Redesigning a nanobody against the antitoxin HicB

The target is HicB from Pasteurellaceae, the antitoxin of a bacterial toxin-antitoxin pair. The site on it combines short strands, their neighbouring loops and a helical face where acidic and hydrophobic side chains mix.

Target sequence: MRYYPAVIHDHEKGGYWATFADEEKLTGVTQGEDLTELDEMLEDLLICNVKDYFDEDKYFPDPTEPKVGERLVAMSSQLEAKVLLNNERVKQGLTKKALGELAGLSAVEIGRILNPRYGSKIDAIEKVLIALGKPLKLSLG

Starting nanobody: QVQLQESGGGLVQAGGSLRLSCAASGSTISNKILTWYRQAPGKQREWVATMDFYGDTAYASSVEGRFTLSRDNAKNTVYLQMNSLKPEDTAVYYCNLYAGRSRYWGQGTQVTVSS

The two are predicted to dock like this:
Amino acid sequence: MRYYPAVIHDHEKGGYWATFADEEKLTGVTQGEDLTELDEMLEDLLICNVKDYFDEDKYFPDPTEPKVGERLVAMSSQLEAKVLLNNERVKQGLTKKALGELAGLSAVEIGRILNPRYGSKIDAIEKVLIALGKPLKLSLG
Amino acid sequence: QVQLQESGGGLVQAGGSLRLSCAASGSTISNKILTWYRQAPGKQREWVATMDFYGDTAYASSVEGRFTLSRDNAKNTVYLQMNSLKPEDTAVYYCNLYAGRSRYWGQGTQVTVSS
Repeated sequence: MRYYPAVIHDHEKGGYWATFADEEKLTGVTQGEDLTELDEMLEDLLICNVKDYFDEDKYFPDPTEPKVGERLVAMSSQLEAKVLLNNERVKQGLTKKALGELAGLSAVEIGRILNPRYGSKIDAIEKVLIALGKPLKLSLG
Repeated sequence: QVQLQESGGGLVQAGGSLRLSCAASGSTISNKILTWYRQAPGKQREWVATMDFYGDTAYASSVEGRFTLSRDNAKNTVYLQMNSLKPEDTAVYYCNLYAGRSRYWGQGTQVTVSS
């Protein structure tokens, strides 16, 4: 799992609004009535950013160093694996289509794996990473 | 299919005014977060202003007091009134609509402020 820092502000009418700490690379403003809803909306906004980067064939940024008072927004291990896959694809200069061909996958199959909202099995993600020459290396924190 | 169309950009002399529009189709703008960004050549995209779920507004310090957001729910449009324009405001202005699970970007409108 990765954690992306966010800056939280009290809303004058109650509740909270937030942005990511890395405002230049992670865009959007969100809000929540309480911190639970705010976390859910921040996690959703993080996924929106991931989708934009994948659609634009761009390298998704690493987290910034957390500062005191910043709230940490979780990226799931499945989504992190997709981010690692996309970033290696971009680094190798491959389109989504070219990667699908390299991995022996249909356009639908590679599209699902590179969709940050689609639930993909770890084996499917690793199959594509093996085609890139970069199998997963897993560890516990 | 949600689409956002920015309009109202153009060439204006320093000290002048423009009103940008962001018209939405395929989704209402009420109860959603609408944000304006701008990007000058060779620079990172910069937050300009946001209208939140409640219709409350927030502005970047560089534009506060000069720019004003408003909306017309019947026309499904948000406006950015830009007064006292400076050459530093020259950029492509983009609107963004967010309501969870998806967000949408317009294609942008060029604002050029000549000295």

Residues are numbered sequentially along each chain, not by an antibody scheme. Nothing here is measured: the structures are predictions, and each outcome reflects how a model rates that variant's interface. Each variant builds on the best design so far, the current lead.

The first variant pairs p.Ser102Thr with p.Arg103Thr in the nanobody's CDR3 loop, and computed binding goes down. Ser102 only grazes target Cys48, but Arg103 rests against it, hydrogen bonds to target Thr27 and Asn49, and forms a salt bridge with target Asp52. The variant cannot be placed reliably. Threonine may be too short to replace the arginine, though the changes are not separated.

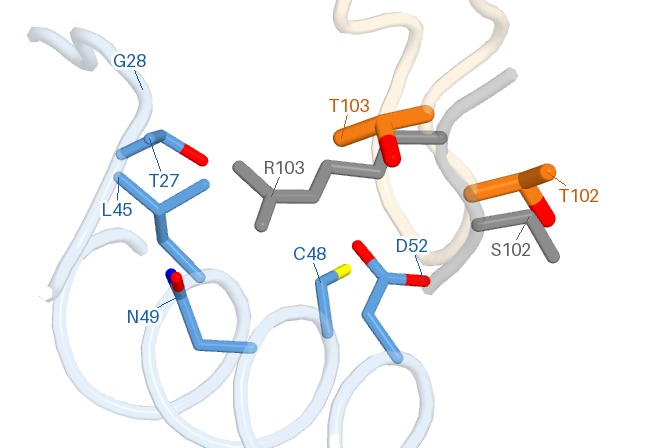
The changes p.Ser102Thr and p.Arg103Thr near target Thr27, Cys48 and Asp52, with old side chains gray, new ones orange and target residues blue. These views use one predicted model apiece and draw its polar contacts as dashes; some don't hold up in repeat predictions, and the text doesn't count them.

Also in CDR3, p.Tyr98Met is predicted to be deleterious. The tyrosine lies against Met41, Leu45 and Cys48 on the target helix, hydrogen bonding to Asp44 and the Met41 backbone. Methionine is hydrophobic but has neither ring nor hydroxyl, which may be why no convincing binding arrangement emerges.

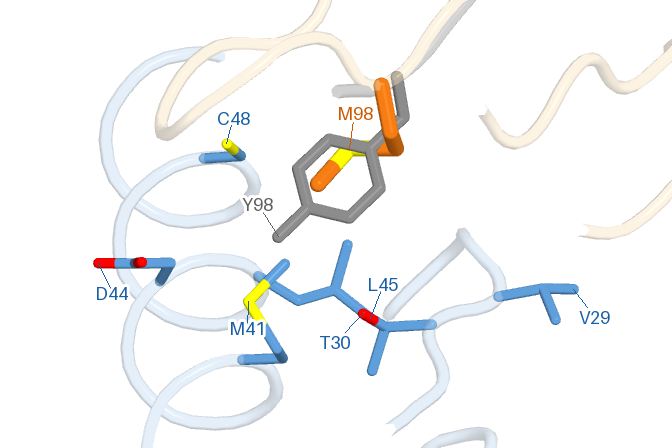
The change p.Tyr98Met beside target Met41, Asp44, Leu45 and Cys48.

Combining p.Phe53Asp in CDR2 with p.Arg101Ile in CDR3 sends computed binding sharply down. Phe53 leans on target Gln31 and bonds to it through the backbone, while the Arg101 backbone bonds to target Asp44 and Arg117. The variant's placement is uncertain. An added negative charge near an acidic surface could be responsible, as could a branched residue constraining CDR3.

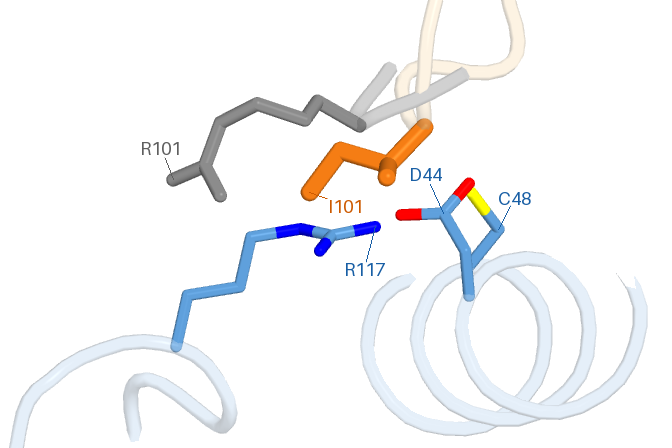
The change p.Arg101Ile, overlaid on the earlier design's pose, with target Asp44, Cys48 and Arg117.

The pair p.Phe53Gln and p.Arg103Gln is expected to hurt badly. It removes both the ring against target Gln31 and the charge that pairs with target Asp52. With no dependable structure for the variant, the blame cannot be divided.

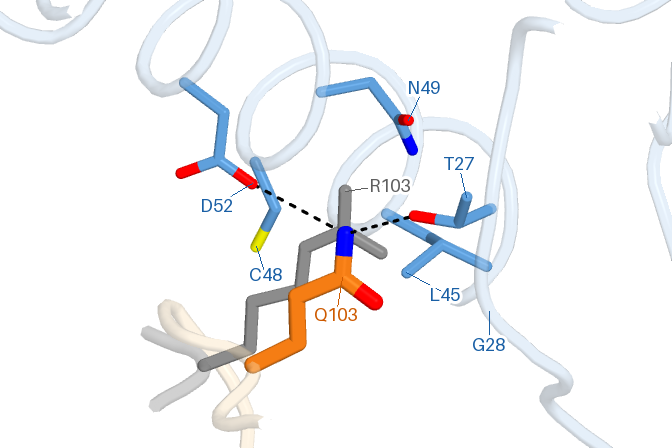
The change p.Arg103Gln near target Thr27, Cys48, Asn49 and Asp52.

With p.Gly100Arg in CDR3, computed binding goes up. Glycine hardly reaches the target helix, whereas arginine lies along its Met41 and forms a salt bridge with its Glu40. A long, positively tipped side chain seems to suit this greasy and acidic spot, even though binder Arg101 loses its backbone bond to target Arg117. This variant replaces the starting design as the current lead.

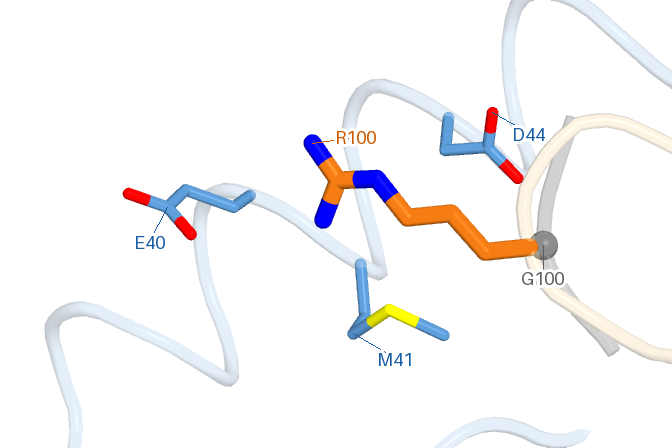
The change p.Gly100Arg with target Glu40, Met41 and Asp44.

In the nanobody's CDR2, p.Asp52Tyr lowers computed binding. A hydrogen bond to target His11 gives way to contact with target Trp17 and Val29, and binder Asp56 loses its salt bridge to target Lys13. The ring may be too bulky to fit without disturbing the loop.

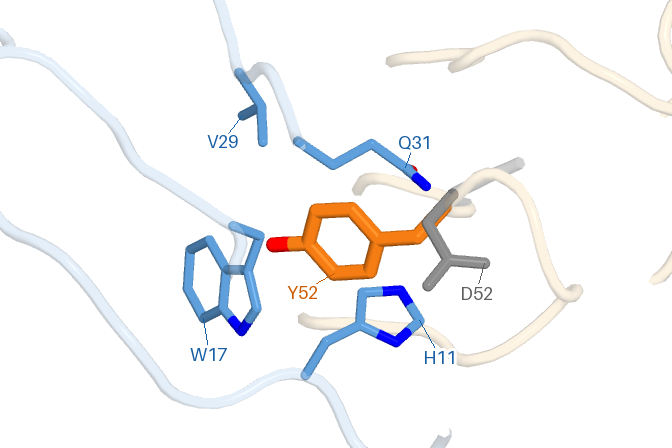
The change p.Asp52Tyr among target His11, Trp17, Val29 and Gln31.

Together, p.Asp52Gly and p.Phe53Pro are predicted to be neutral, and the current lead stays. Proline still touches target Gln31, and binder Thr50 gains contact with target Trp17, but the His11 hydrogen bond, the Lys13 salt bridge and some packing elsewhere disappear. Those polar links look dispensable here, which supports bulk as the problem with Tyr52.

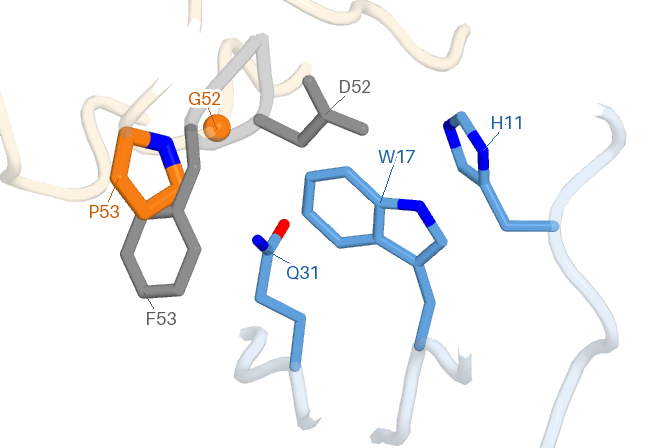
The changes p.Asp52Gly and p.Phe53Pro with target His11, Trp17 and Gln31.

The change p.Arg101Gly is expected to help. Binder Arg101 presses against target Arg117, bringing like charges together. Glycine presumably relieves that repulsion while keeping the backbone bond to target Asp44, and binder Tyr98 regains contact with target Cys48. Gly101 joins Arg100 in the current lead.

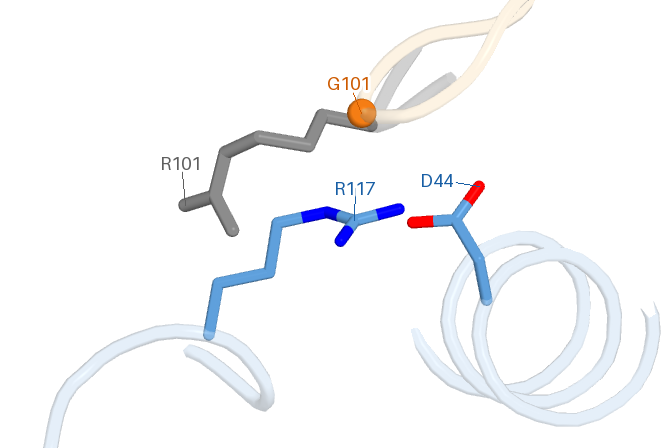
The change p.Arg101Gly beside target Asp44 and Arg117.

Introducing p.Asp56Tyr and p.Ala58Tyr into CDR2 raises computed binding. Tyr56 gives up the salt bridge with target Lys13 and spreads across His11, Glu12 and Lys13. Where Ala58 has no consistent contact, Tyr58 hydrogen bonds to target His11 and meets target Trp17. The rings appear to cover surface that the smaller residues miss, and both are carried forward.

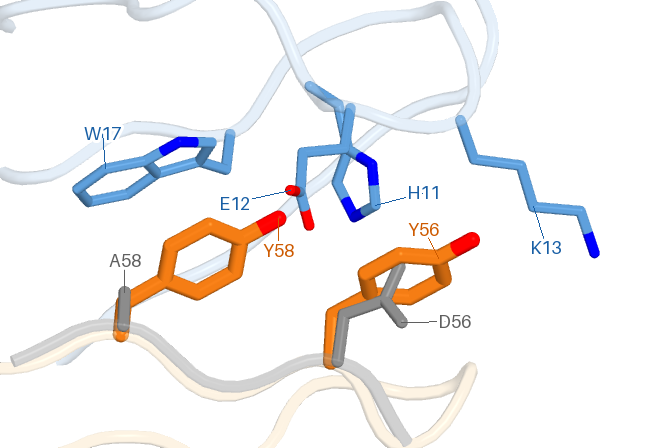
The changes p.Asp56Tyr and p.Ala58Tyr with target His11, Glu12, Lys13 and Trp17.

A variant with p.Asp52Glu and p.Arg103Trp leaves computed binding about level. Binder Glu52 hydrogen bonds to target Gln31 instead of His11. Trp103 loses the bonds to target Thr27, but lies against target Gly28, Leu45 and Cys48 and replaces the salt bridge to target Asp52 with a hydrogen bond. It looks like an even trade, and neither change is kept.

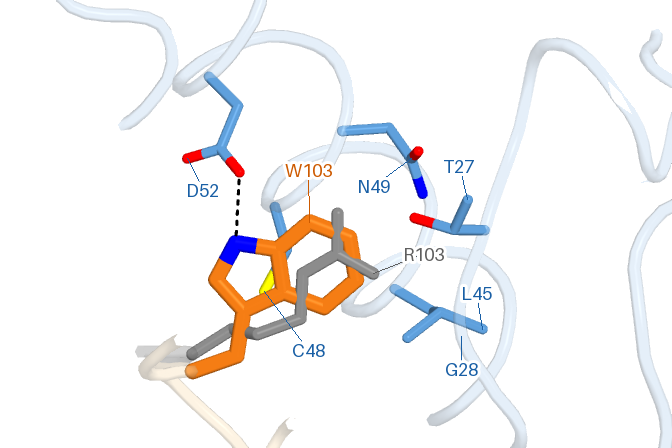
The change p.Arg103Trp among target Gly28, Leu45, Cys48 and Asp52.

Little difference is predicted for p.Tyr54Met with p.Gly101Phe, so the current lead stands. In CDR2, Met54 retains contact with target His11 but loses Lys13 and the hydrogen bond to Glu33. Phe101 makes the same backbone bonds to target Asp44 and Arg117 as glycine now does, suggesting that arginine's drawback there is charge rather than size.

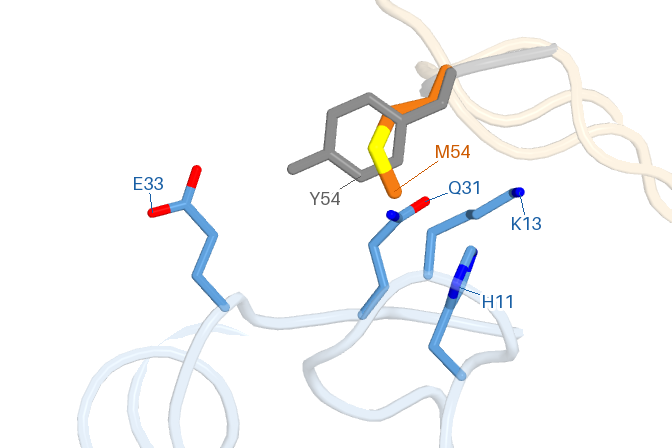
The change p.Tyr54Met near target His11, Lys13 and Glu33.

On its own, p.Phe53Leu is predicted to be beneficial, and it enters the current lead. Leucine keeps the same packing and backbone bond with target Gln31, while binder Gly101 loses its bond to target Arg117. These contacts do not explain the gain.

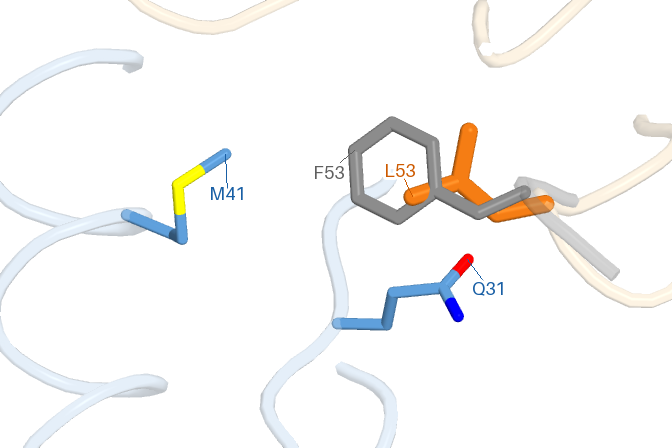
The change p.Phe53Leu with target Gln31 and Met41.

In CDR3, p.Ala99Pro is expected to hurt. Alanine just brushes target Asp44, and proline makes no lasting contact. Binder Tyr98 and Gly101 gain hydrogen bonds, but Arg103 comes away from target Leu45 and Trp105 from target Thr27. Proline's rigid backbone may be reshaping the loop.

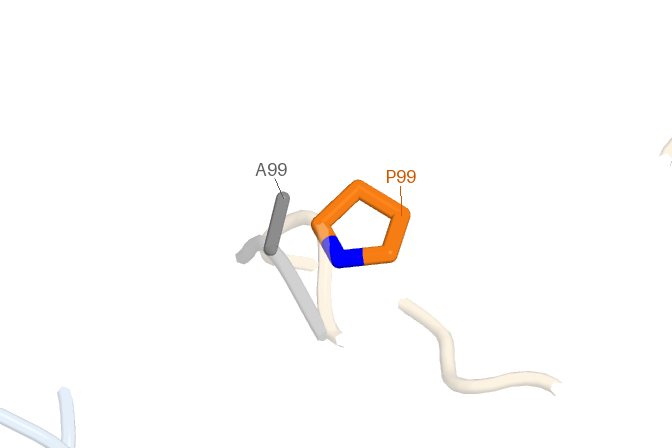
The change p.Ala99Pro, with no target residue near enough to draw.

After p.Tyr56Ser, computed binding is essentially unchanged, and Tyr56 stays. Serine only skims the target loop that the ring covers, while binder Tyr54 gains a backbone bond to target Lys13. This hints that Tyr58 matters more in the earlier pair, although it is not tried alone.

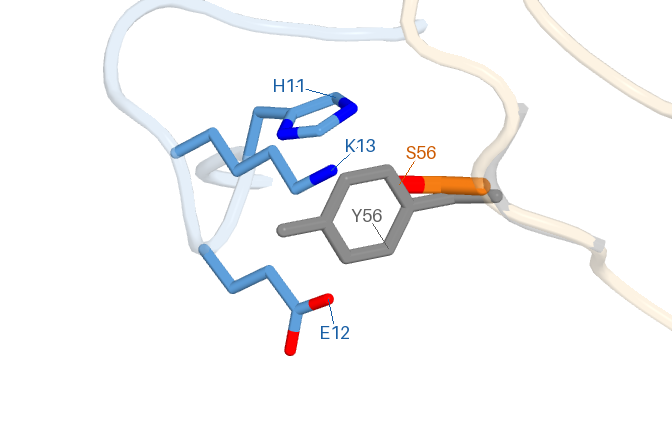
The change p.Tyr56Ser beside target His11, Glu12 and Lys13.

With p.Leu53Tyr and p.Ser102Trp, computed binding goes up, and both pass into the current lead. Tyr53 meets target Gln31 as leucine does, and Trp102, like serine, only grazes target Cys48 and Arg117. Elsewhere, binder Tyr54 bonds to target Glu33 and Gly101 to target Arg117, while Arg103 loses its links to target Leu45 and Asn49. The benefit may be indirect, and neither change can claim it alone.

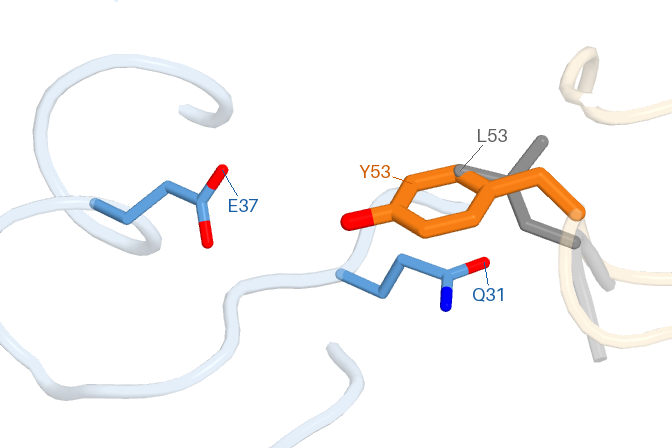
The change p.Leu53Tyr with target Gln31 and Glu37.

Pairing p.Tyr98Trp with p.Trp102Gly is predicted to be strongly deleterious. Trp98 covers the target helix broadly but lacks tyrosine's hydrogen bonds to its Asp44 and Met41. Gly102 remains peripheral, and binder Gly101 loses its bond to target Arg117. The missing hydroxyl would fit the Met98 result too, though consecutive glycines could also loosen the loop.

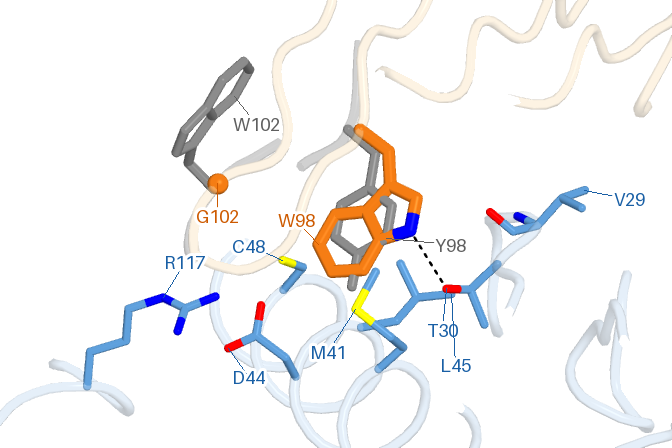
The changes p.Tyr98Trp and p.Trp102Gly near target Met41, Asp44, Cys48 and Arg117.

The change p.Tyr56Phe is predicted to be neutral and is not adopted. Phenylalanine covers target His11, Glu12 and Lys13 just as tyrosine does, so this hydroxyl appears to add little.

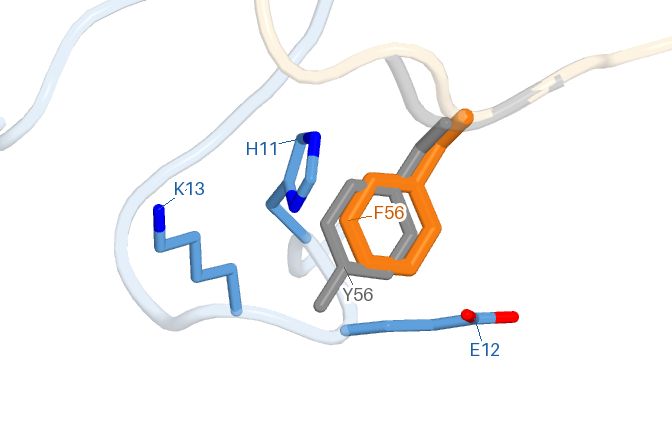
The change p.Tyr56Phe against target His11, Glu12 and Lys13.

The best design overall carries p.Phe53Tyr, p.Asp56Tyr, p.Ala58Tyr, p.Gly100Arg, p.Arg101Gly and p.Ser102Trp. Its computed binding is far better than the starting nanobody's, and its interface is modelled with confidence.

Final sequence: QVQLQESGGGLVQAGGSLRLSCAASGSTISNKILTWYRQAPGKQREWVATMDYYGYTYYASSVEGRFTLSRDNAKNTVYLQMNSLKPEDTAVYYCNLYARGWRYWGQGTQVTVSS

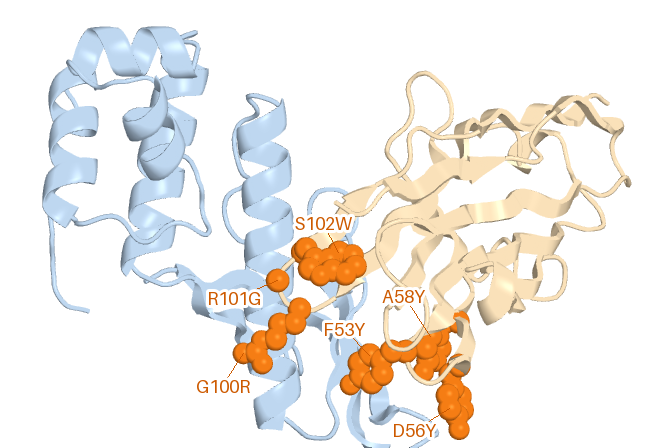
The final complex, with HicB pale blue, the nanobody pale orange and side chains that differ from the start as orange spheres.

Against the HicB helix, the predictions favor a CDR3 with tyrosine at 98 for packing and hydrogen bonding, arginine at 100 to reach target Glu40, and an uncharged residue such as glycine or phenylalanine at 101, where the backbone does the bonding. Position 103 suits a large hydrogen bond donor, arginine or tryptophan, that reaches target Asp52. In CDR2, they favor tyrosine at 58 against target His11 and Trp17, and leucine or tyrosine at 53 against target Gln31, the latter tried only alongside Trp102. Position 56 is permissive.

The predictions argue against replacing binder Tyr98, or placing a bulky ring at 52, proline at 99 or a positive charge at 101 beside target Arg117. Smaller polar residues at 53 and 103 also look unfavorable, though that evidence comes only from paired changes.